The target is a TlpA family protein disulfide reductase from an Acidobacteriota bacterium.

Target sequence: MPAGSGAGAKDKVGRLPKDSVASNQLRTLDGRSFSLSDLRGQVVVLDFFAIWCGHSKQHIPTMTRFNNEDNKRGLQIIGLAVKDGDSTPDRVSKFIRDHGINYPVGMARDPEFVSYVDSSDVSVPQTLVYARDGRLVAHFRGHDDNIASELTSVIRRELEK

Starting antibody Fv, numbered sequentially along each chain: VH: EVKLEESGGGLVQPGGSMKLSCVASGFIFILYSMNWVRQSPEKGLEWVAEIKNKLRGGGTHYAESVKGRFTISRDDSKSSVYLQMNNLRPEDTGIYYCTRLTSDEDTYWGQGTLVTVSA VL: DIVLTQSPASLAVSLGQRATISCRASESLEYDGFNELNWFQQKPGQPPKLLIYSASKLASGVPARFSGSGSGTDFSLNIHPMEEDDIAMYFCQQTFSDVYTFGGGTKLEIK

The two are predicted to dock like this:
């Protein structure tokens, strides 16, 4: 049975995530562990991507720039590579090095991925932005110049708060 | 839990056709490439075919021994993968496994379905 | 296609002793410092079960008496101490190329 199908199951923009989502431990390949609840006080960006996806690759420079400029101002970016059979930890580690990713990256397993996204639309990339108080304030699907611009605006607005 | 359940095997004459099915559960099927692997006493384990997931474009790949005769396909709405086997030969006899193969521990196999090609 | 040559084809090992199975690849399986070779155990009437991935990493739930080593073209599976539950066929598999291939198998018995 596919997981995560059901009306109203996903967190809505403007609201705090469910407790199970907020406490979920996101383990990164460099050995760190994060949860949304522990990151309260920071603006958090979760970037769900796949190493074979061209659109995911195209937004890496933007995310790297945010990390360089805004991490000290309270921004935490966490990349989450979708586990799909070809995207193993070793291959994701190579992807991180090849693309100069400077923020933490972990593996998103199926239950974790569908905790954050609509199970009827599991496309990549998907980017979620959480405010300092933990509310989900934006959810982007895909990548283009409009999405990059809107993401920039949301992150900067939330950092000023 | 991940489950892969094959069906459709049986006895078939050389030159005949058969379609195998595999129903998957316990994971988000559309995120995964799927494979068929066969096993015989003479040849051991032999990879047969792969179909990539939708996000990778759904491309198919085949072992040389089956190219032109076998077709792998999938129906994401039914979490199912299929193997259409045409112009079967005695050397195609074996247990056919539906598999989710990876280069890490996230590898799963079905129980297999027996295909016997004999006059 | 990458050819995997296992040796020996058959092996008998006394309880409590060490069993060593070799797998040699026709070309290097190294990908950016990682080696894309798996080991499977198969008991009669069952599908293969993953033991080792990435040449040396133990799969979840597999006893610590199993270990893998090697790099490049030469790999080994070790079982120590040998137990009755370990009587099975063992296969190596490469995932380095898009065409996955398997070794010919090694039958492991108690003796």
């Amino acid at each position: 049975m596919p997981a995560g199908s059901g009306a109203g199951a996903k967190d809505k923009v403007g609201r705090l995530p469910k407790d199970s989502v907020a406490s979920n431990q996101l383990r990164t390949l460099d050995g760190r562990s994060f949860s949304l609840s522990d990151l309260r006080g920071q603006v958090v960006v979760l970037d769900f991507f796949a190493i074979w996806c061209g659109h995911s690759k195209q937004h890496i420079p933007t995310m790297t720039r945010f990390n360089n400029e805004d991490n000290k101002r309270g921004l935490q970016i966490i990349g989450l590579a979708v586990k799909d059979g070809d995207s193993t930890p070793d291959r994701v580690s190579k992807f991180i090095r090849d693309h100069g990713i400077n923020y933490p990256v972990g593996m998103a397993r199926d239950p974790e991925f569908v905790s954050y996204v609509d199970s009827s639309d599991v496309s990549v990339p998907q980017t979620l932005v959480y405010a300092r108080d933990g509310r989900l304030v934006a959810h982007f699907r895909g990548h283009d110049d409009n999405i990059a611009s809107e993401l920039t605006s949301v992150i900067r607005r939330e950092l000023e708060k | 839990e991940v489950k892969l359940e094959e069906s459709g095997g049986g006895l078939v004459q050389p030159g005949g056709s058969m379609k195998l099915s595999c129903v998957a559960s316990g994971f988000i099927f559309i995120l995964y490439s799927m494979n068929w692997v066969r096993q015989s006493p003479e040849k051991g384990l032999e990879w047969v075919a792969e179909i990539k997931n939708k996000l990778r474009g759904g491309g198919t790949h085949y072992a040389e021994s089956v190219k032109g005769r076998f077709t792998i396909s999938r129906d994401d709405s039914k979490s199912s993968v299929y193997l259409q086997m045409n112009n079967l030969r005695p050397e195609d006899t074996g247990i056919y496994y539906c598999t989710r193969l990876t280069s890490d521990e996230d590898t799963y196999w079905g129980q297999g379905t027996l295909v016997t090609v004999s006059a | 296609d990458i050819v995997l040559t296992q040796s020996p084809a058959s092996l008998a090992v006394s309880l409590g002793q060490r069993a060593t199975i070799s797998c040699r690849a026709s070309e290097s399986l190294e990908y950016d410092g990682f080696n894309e070779l798996n080991w499977f155990q198969q008991k009669p009437g069952q599908p293969p079960k993953l033991l080792i991935y990435s040449a040396s990493k133990l799969a979840s739930g597999v006893p610590a008496r199993f270990s893998g080593s090697g790099s490049g073209t030469d790999f080994s599976l070790n079982i120590h101490p040998m137990e009755e539950d370990d009587i099975a066929m063992y296969f190596c598999q490469q995932t380095f190329s898009d065409v996955y291939t398997f070794g010919g198998g090694t039958k492991l018995e108690i003796k």

All structures and binding effects here are predictions from computer-modelled interfaces, not measurements.

The first variant carries heavy I28K, in CDR-H1. The isoleucine lies against target D110 and V114, and its backbone hydrogen-bonds to D110. Predicted binding after the swap is worse than that of the starting design, which remains the working design. The variant cannot be placed reliably on the target, so its contacts are unknown. Lysine might seem a natural partner for an aspartate, and the original contacts do not explain why it fares poorly.

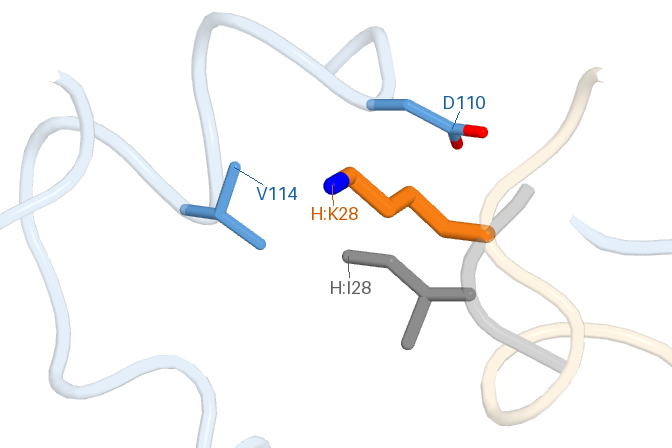
Heavy I28K with target D110 and V114, showing the old side chain in gray, the new one in orange and target residues in blue. Dashes in these pictures mark polar contacts in a single prediction; a bond that most other predictions lack is treated as absent in the text.

Heavy I28G removes the same side chain from target D110 and V114 altogether. Its predicted effect on binding is negligible, and it is not kept. Glycine loses the packing but retains the backbone hydrogen bond to D110. Heavy L31 and Y32 give up some contacts, while heavy L55 reaches target S123 and V124 and heavy R56 pairs with target D84. The isoleucine side chain therefore seems dispensable, perhaps because small shifts elsewhere compensate.

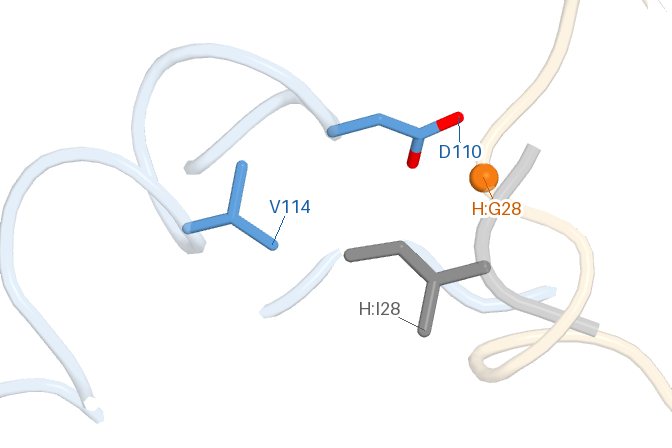
Heavy I28G with target D110 and V114.

In CDR-H2, heavy R56D replaces an arginine that rests on target W52 and forms a salt bridge with target D86. The swap appears to compromise modelled binding and is dropped. No dependable structure emerges, but charge is the likely cause: aspartate cannot keep the salt bridge and would put a negative group near D86.

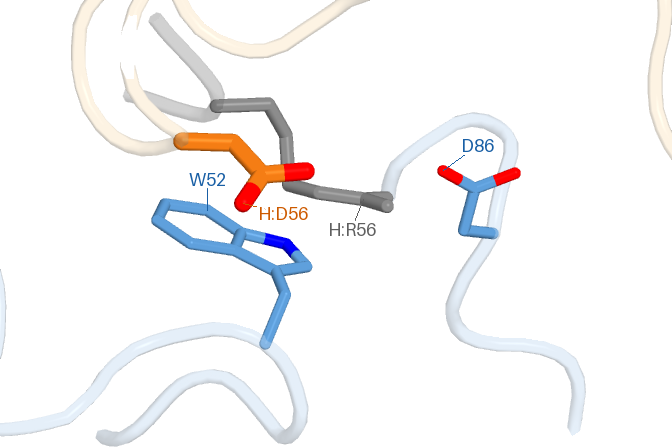
Heavy R56D with target W52 and D86.

Light D32Y changes a CDR-L1 aspartate that touches target K94 and forms a salt bridge with target R97. The variant is expected to bind less well than the working design and is set aside. Its position on the target is uncertain. A bulky, neutral ring probably cannot replace an acid facing these basic helix residues.

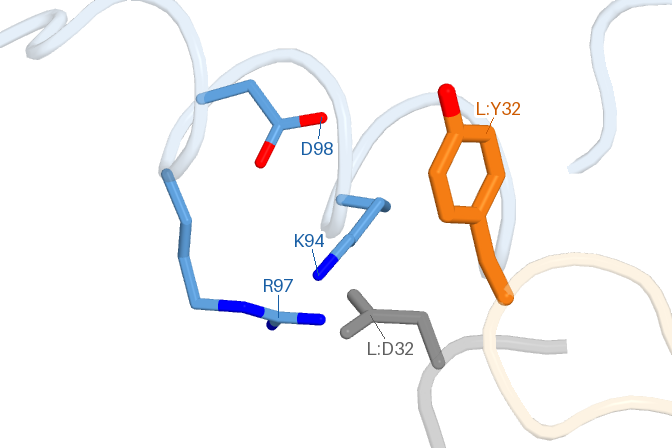
Light D32Y with target K94, R97 and D98.

Heavy L55P alters the CDR-H2 leucine that lies against target W52. The computed effect on binding is unfavorable, so the leucine stays. The modelling settles on no clear arrangement for this complex. Proline offers less nonpolar reach toward the tryptophan and restricts the backbone, and either change could disturb the loop.

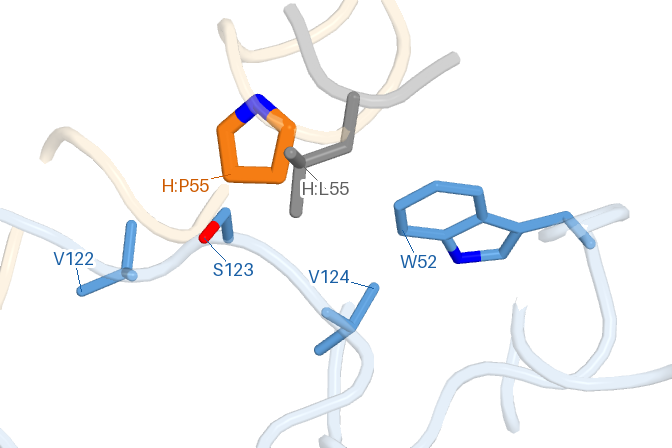
Heavy L55P with target W52, V122, S123 and V124.

Heavy R56K returns to the arginine that contacts target W52 and D86. In the predictions it appears to boost binding, and the variant becomes the working design. Lysine keeps both the packing on W52 and the salt bridge with D86. Heavy S103 gains a hydrogen bond to D86, heavy D104 meets target G85, and heavy L55 reaches target S123. Heavy D104 and D106 lose their contacts with target K83, and light Y31 leaves target R91. Taken with the aspartate result, this suggests that the site needs a positive charge, and that the slimmer lysine may leave more room for CDR-H3 near D86.

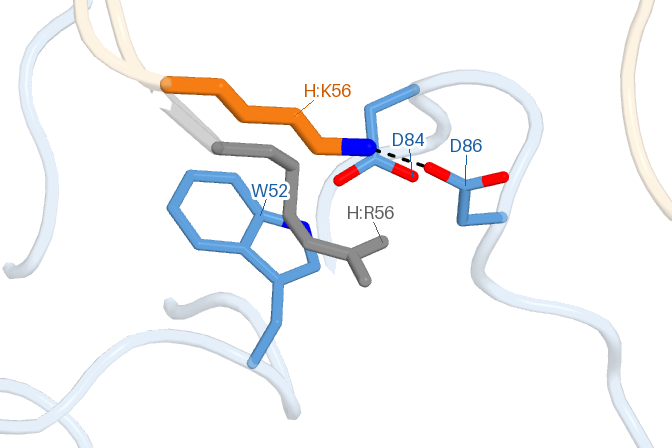
Heavy R56K with target W52, D84 and D86.

Heavy I28E is made on this new background, where the isoleucine still packs against target D110 and V114. Predicted binding is on par with that of the working design, which is unchanged. Glutamate touches the same residues, probably through the nonpolar part of its side chain, and its charge carries no evident net cost beside D110.

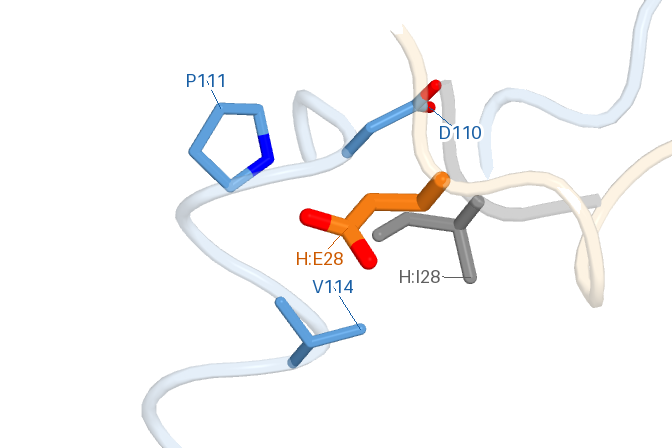
Heavy I28E with target D110, P111 and V114.

Heavy N53S changes a CDR-H2 residue that has no consistent contact with the target. Its predicted effect on binding is favorable, and it is carried forward alongside heavy R56K. Serine makes no lasting contact either, but the residues around it gain some. Heavy K54 hydrogen-bonds to the backbone of target S120, heavy K56 touches target D84, and heavy I30 reaches target S119, while heavy D104 loses target T88. The benefit is presumably indirect, with the smaller residue letting the loop settle differently.

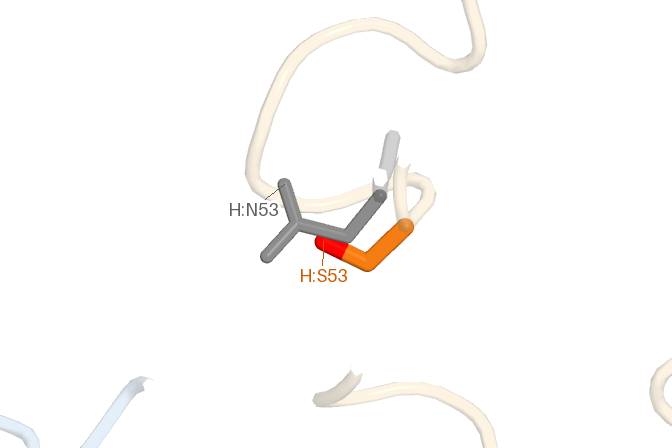
Heavy N53S, with no target residue near enough to be drawn.

Heavy I28E is tested again, now with heavy S53 present and the isoleucine still against target D110 and V114. The swap appears neutral for computed binding and is not adopted. Glutamate again preserves that packing, while neighbors trade contacts: heavy L31, for example, leaves target D110 for V82, and heavy L55 replaces heavy K56 against target D84. The position seems tolerant, although simple charge pairing does not explain why it accepts glutamate and glycine but not lysine.

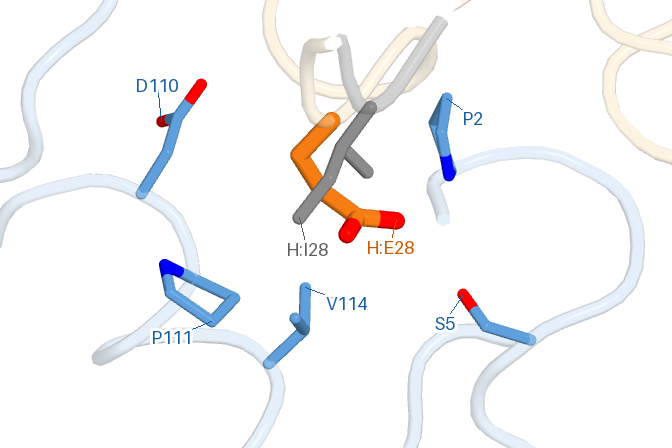
Heavy I28E with target P2, S5, D110, P111 and V114.

Light S54W replaces a CDR-L2 serine that hydrogen-bonds to target R91 in the working design. Binding is predicted to be far worse, and the swap is discarded. The complex has no trustworthy model. The likeliest explanation is that tryptophan removes the hydroxyl and forces a large ring into a tight polar site against the target helix.

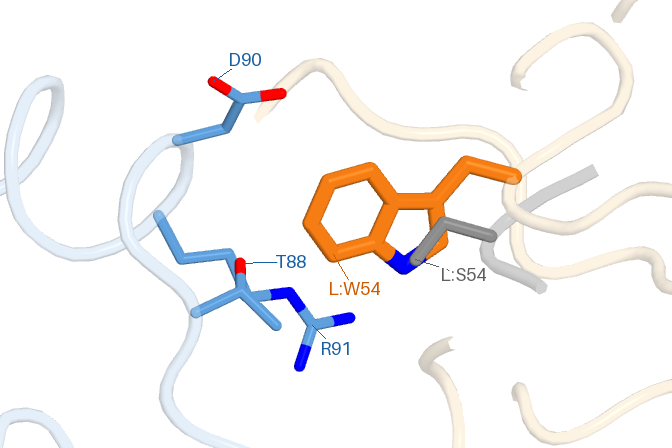
Light S54W with target T88, D90 and R91.

In CDR-H3, heavy S103L replaces a serine that hydrogen-bonds to target D86 and also makes a backbone-to-backbone hydrogen bond with target G85. The expected effect on binding is essentially nil, and the serine is retained. Leucine keeps the backbone bond and exchanges the hydrogen bond to D86 for packing against target D86 and R91, while heavy K56 loses target D84. The gains and losses apparently cancel.

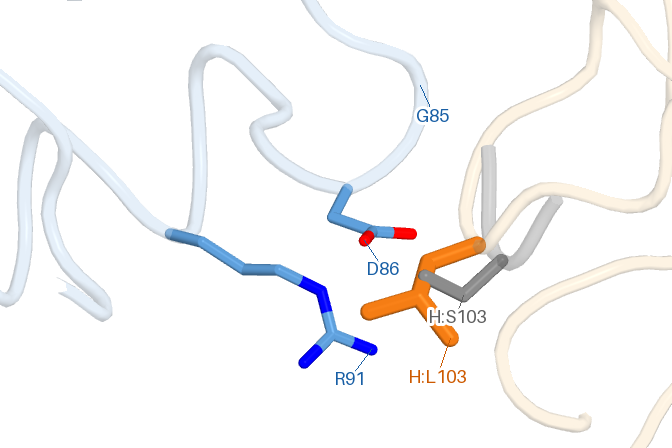
Heavy S103L with target G85, D86 and R91.

The next variant combines heavy L31I + D104T. The CDR-H1 leucine contacts target D110, F113 and V122, and the CDR-H3 aspartate lies against target G85, joined to it by a hydrogen bond between backbones. Together the swaps appear to weaken predicted binding, and neither is kept. Isoleucine retains F113 and gains target D84 but loses D110 and V122. Threonine hydrogen-bonds to the G85 backbone and touches target D86 and T88. Heavy T102 gains a hydrogen bond to G85 as heavy S103 loses its own. Poorer nonpolar packing at heavy position 31 is a plausible cause, but the two swaps cannot be judged separately.

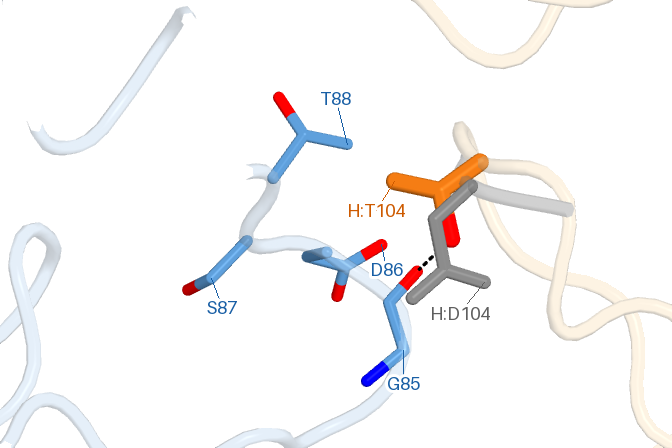
Heavy D104T with target G85, D86, S87 and T88.

Heavy S103K revisits the serine that hydrogen-bonds to target G85 and D86. Modelled binding is better than that of the working design, so the lysine joins heavy N53S + R56K. It keeps the backbone bond to G85 and lies against D86, while heavy D104 trades its backbone bond with G85 for contact with target T88. Leucine also packed against D86 without a predicted gain, so the difference may come from a positive charge near this acidic loop, although no salt bridge is seen.

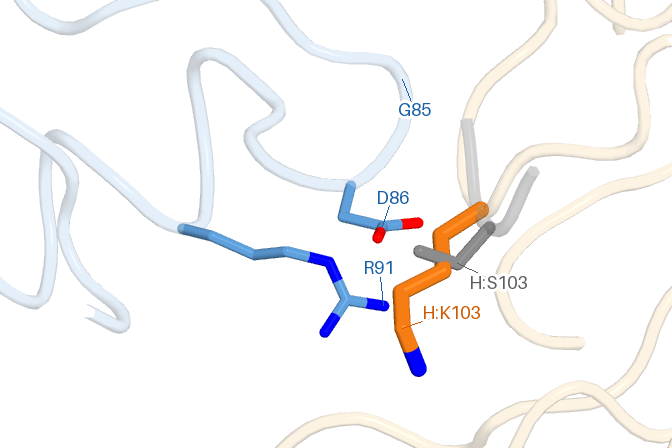
Heavy S103K with target G85, D86 and R91.

Light E36F replaces a CDR-L1 glutamate that forms a salt bridge with target R91. The predicted effect on binding is neutral, and the glutamate stays. Phenylalanine packs against R91, and heavy D104 regains its backbone bond with target G85 while leaving T88. Aromatic rings can associate well with arginine, which may offset the lost ion pair.

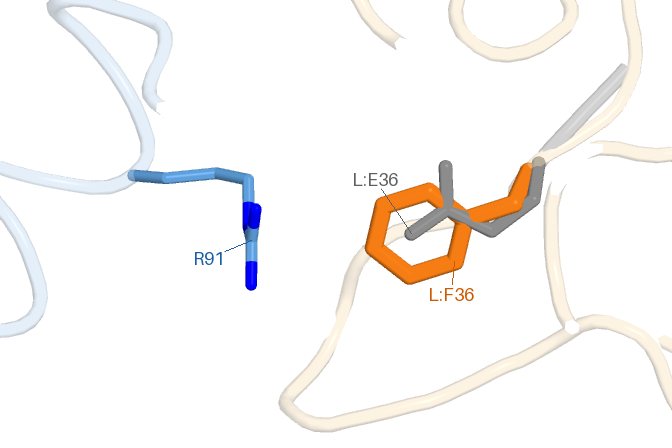
Light E36F with target R91.

Another variant pairs heavy I30L + D104S. The CDR-H1 isoleucine touches target S119 and V122, and the CDR-H3 aspartate rests against target G85 and T88. The pair appears to improve computed binding, and both swaps are kept. Leucine holds only V122, which heavy K54 now also touches. Serine hydrogen-bonds to the G85 backbone, as does heavy T102. The backbone hydrogen bond of heavy K103 moves from G85 to target D86, and heavy D106 loses a salt bridge with target K83. Removing a negative charge near the acidic loop may help, but neither swap is tested alone. Threonine also removed that charge and bonded to G85, in a variant that fared worse, so those features do not guarantee a gain.

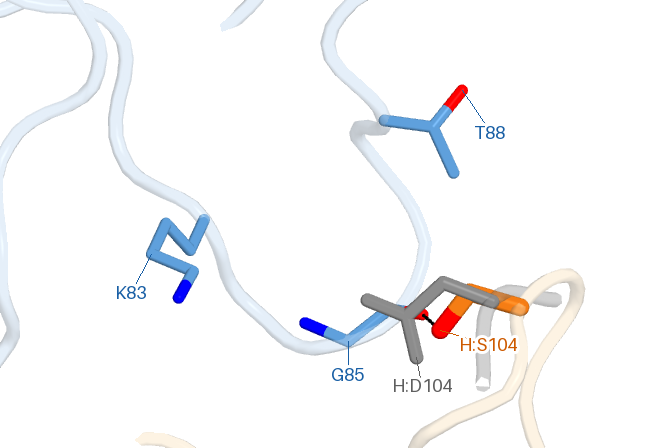
Heavy D104S with target K83, G85 and T88.

The best design overall carries heavy I30L + N53S + R56K + S103K + D104S, with the light chain unchanged. It is predicted to bind far better than the starting design, and its interface is modelled with confidence.

Final sequence: VH: EVKLEESGGGLVQPGGSMKLSCVASGFIFLLYSMNWVRQSPEKGLEWVAEIKSKLKGGGTHYAESVKGRFTISRDDSKSSVYLQMNNLRPEDTGIYYCTRLTKSEDTYWGQGTLVTVSA VL: DIVLTQSPASLAVSLGQRATISCRASESLEYDGFNELNWFQQKPGQPPKLLIYSASKLASGVPARFSGSGSGTDFSLNIHPMEEDDIAMYFCQQTFSDVYTFGGGTKLEIK

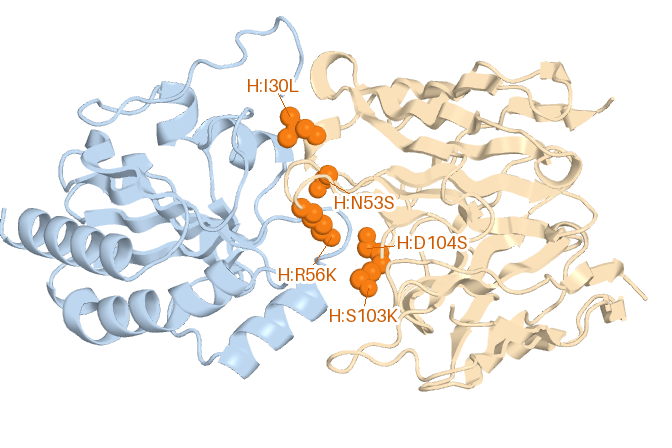
The final complex, with the target in pale blue, the binder in pale orange and side chains that differ from the start as orange spheres.

The predictions favor a binder that brings positive charge and hydrogen-bonding groups to the target's D84–D86 loop. Lysine is the preferred residue of those tried at heavy 56 and 103, while heavy T102 and S104 bond to the G85 backbone and heavy Y32 lies against the loop. Leucines at heavy 30, 31 and 55 cover the nonpolar surface formed by target W52, V82, F113, V122 and V124. Serine at heavy 53 seems to help indirectly, with heavy K54 reaching target S120. Heavy 28, beside target D110 and V114, is more permissive.

Along the target helix bearing D90, R91 and K94, the modelled light chain supplies complementary polar groups: an acid at light 32 for K94, a small hydroxyl at light 54 for R91, and lysine at light 57 for D90. Light F34 packs against this helix, and light 36 accepts glutamate or phenylalanine. The predictions argue against aspartate at heavy 56, proline at heavy 55, lysine at heavy 28, tyrosine at light 32, the heavy L31I + D104T combination and, most strongly, tryptophan at light 54.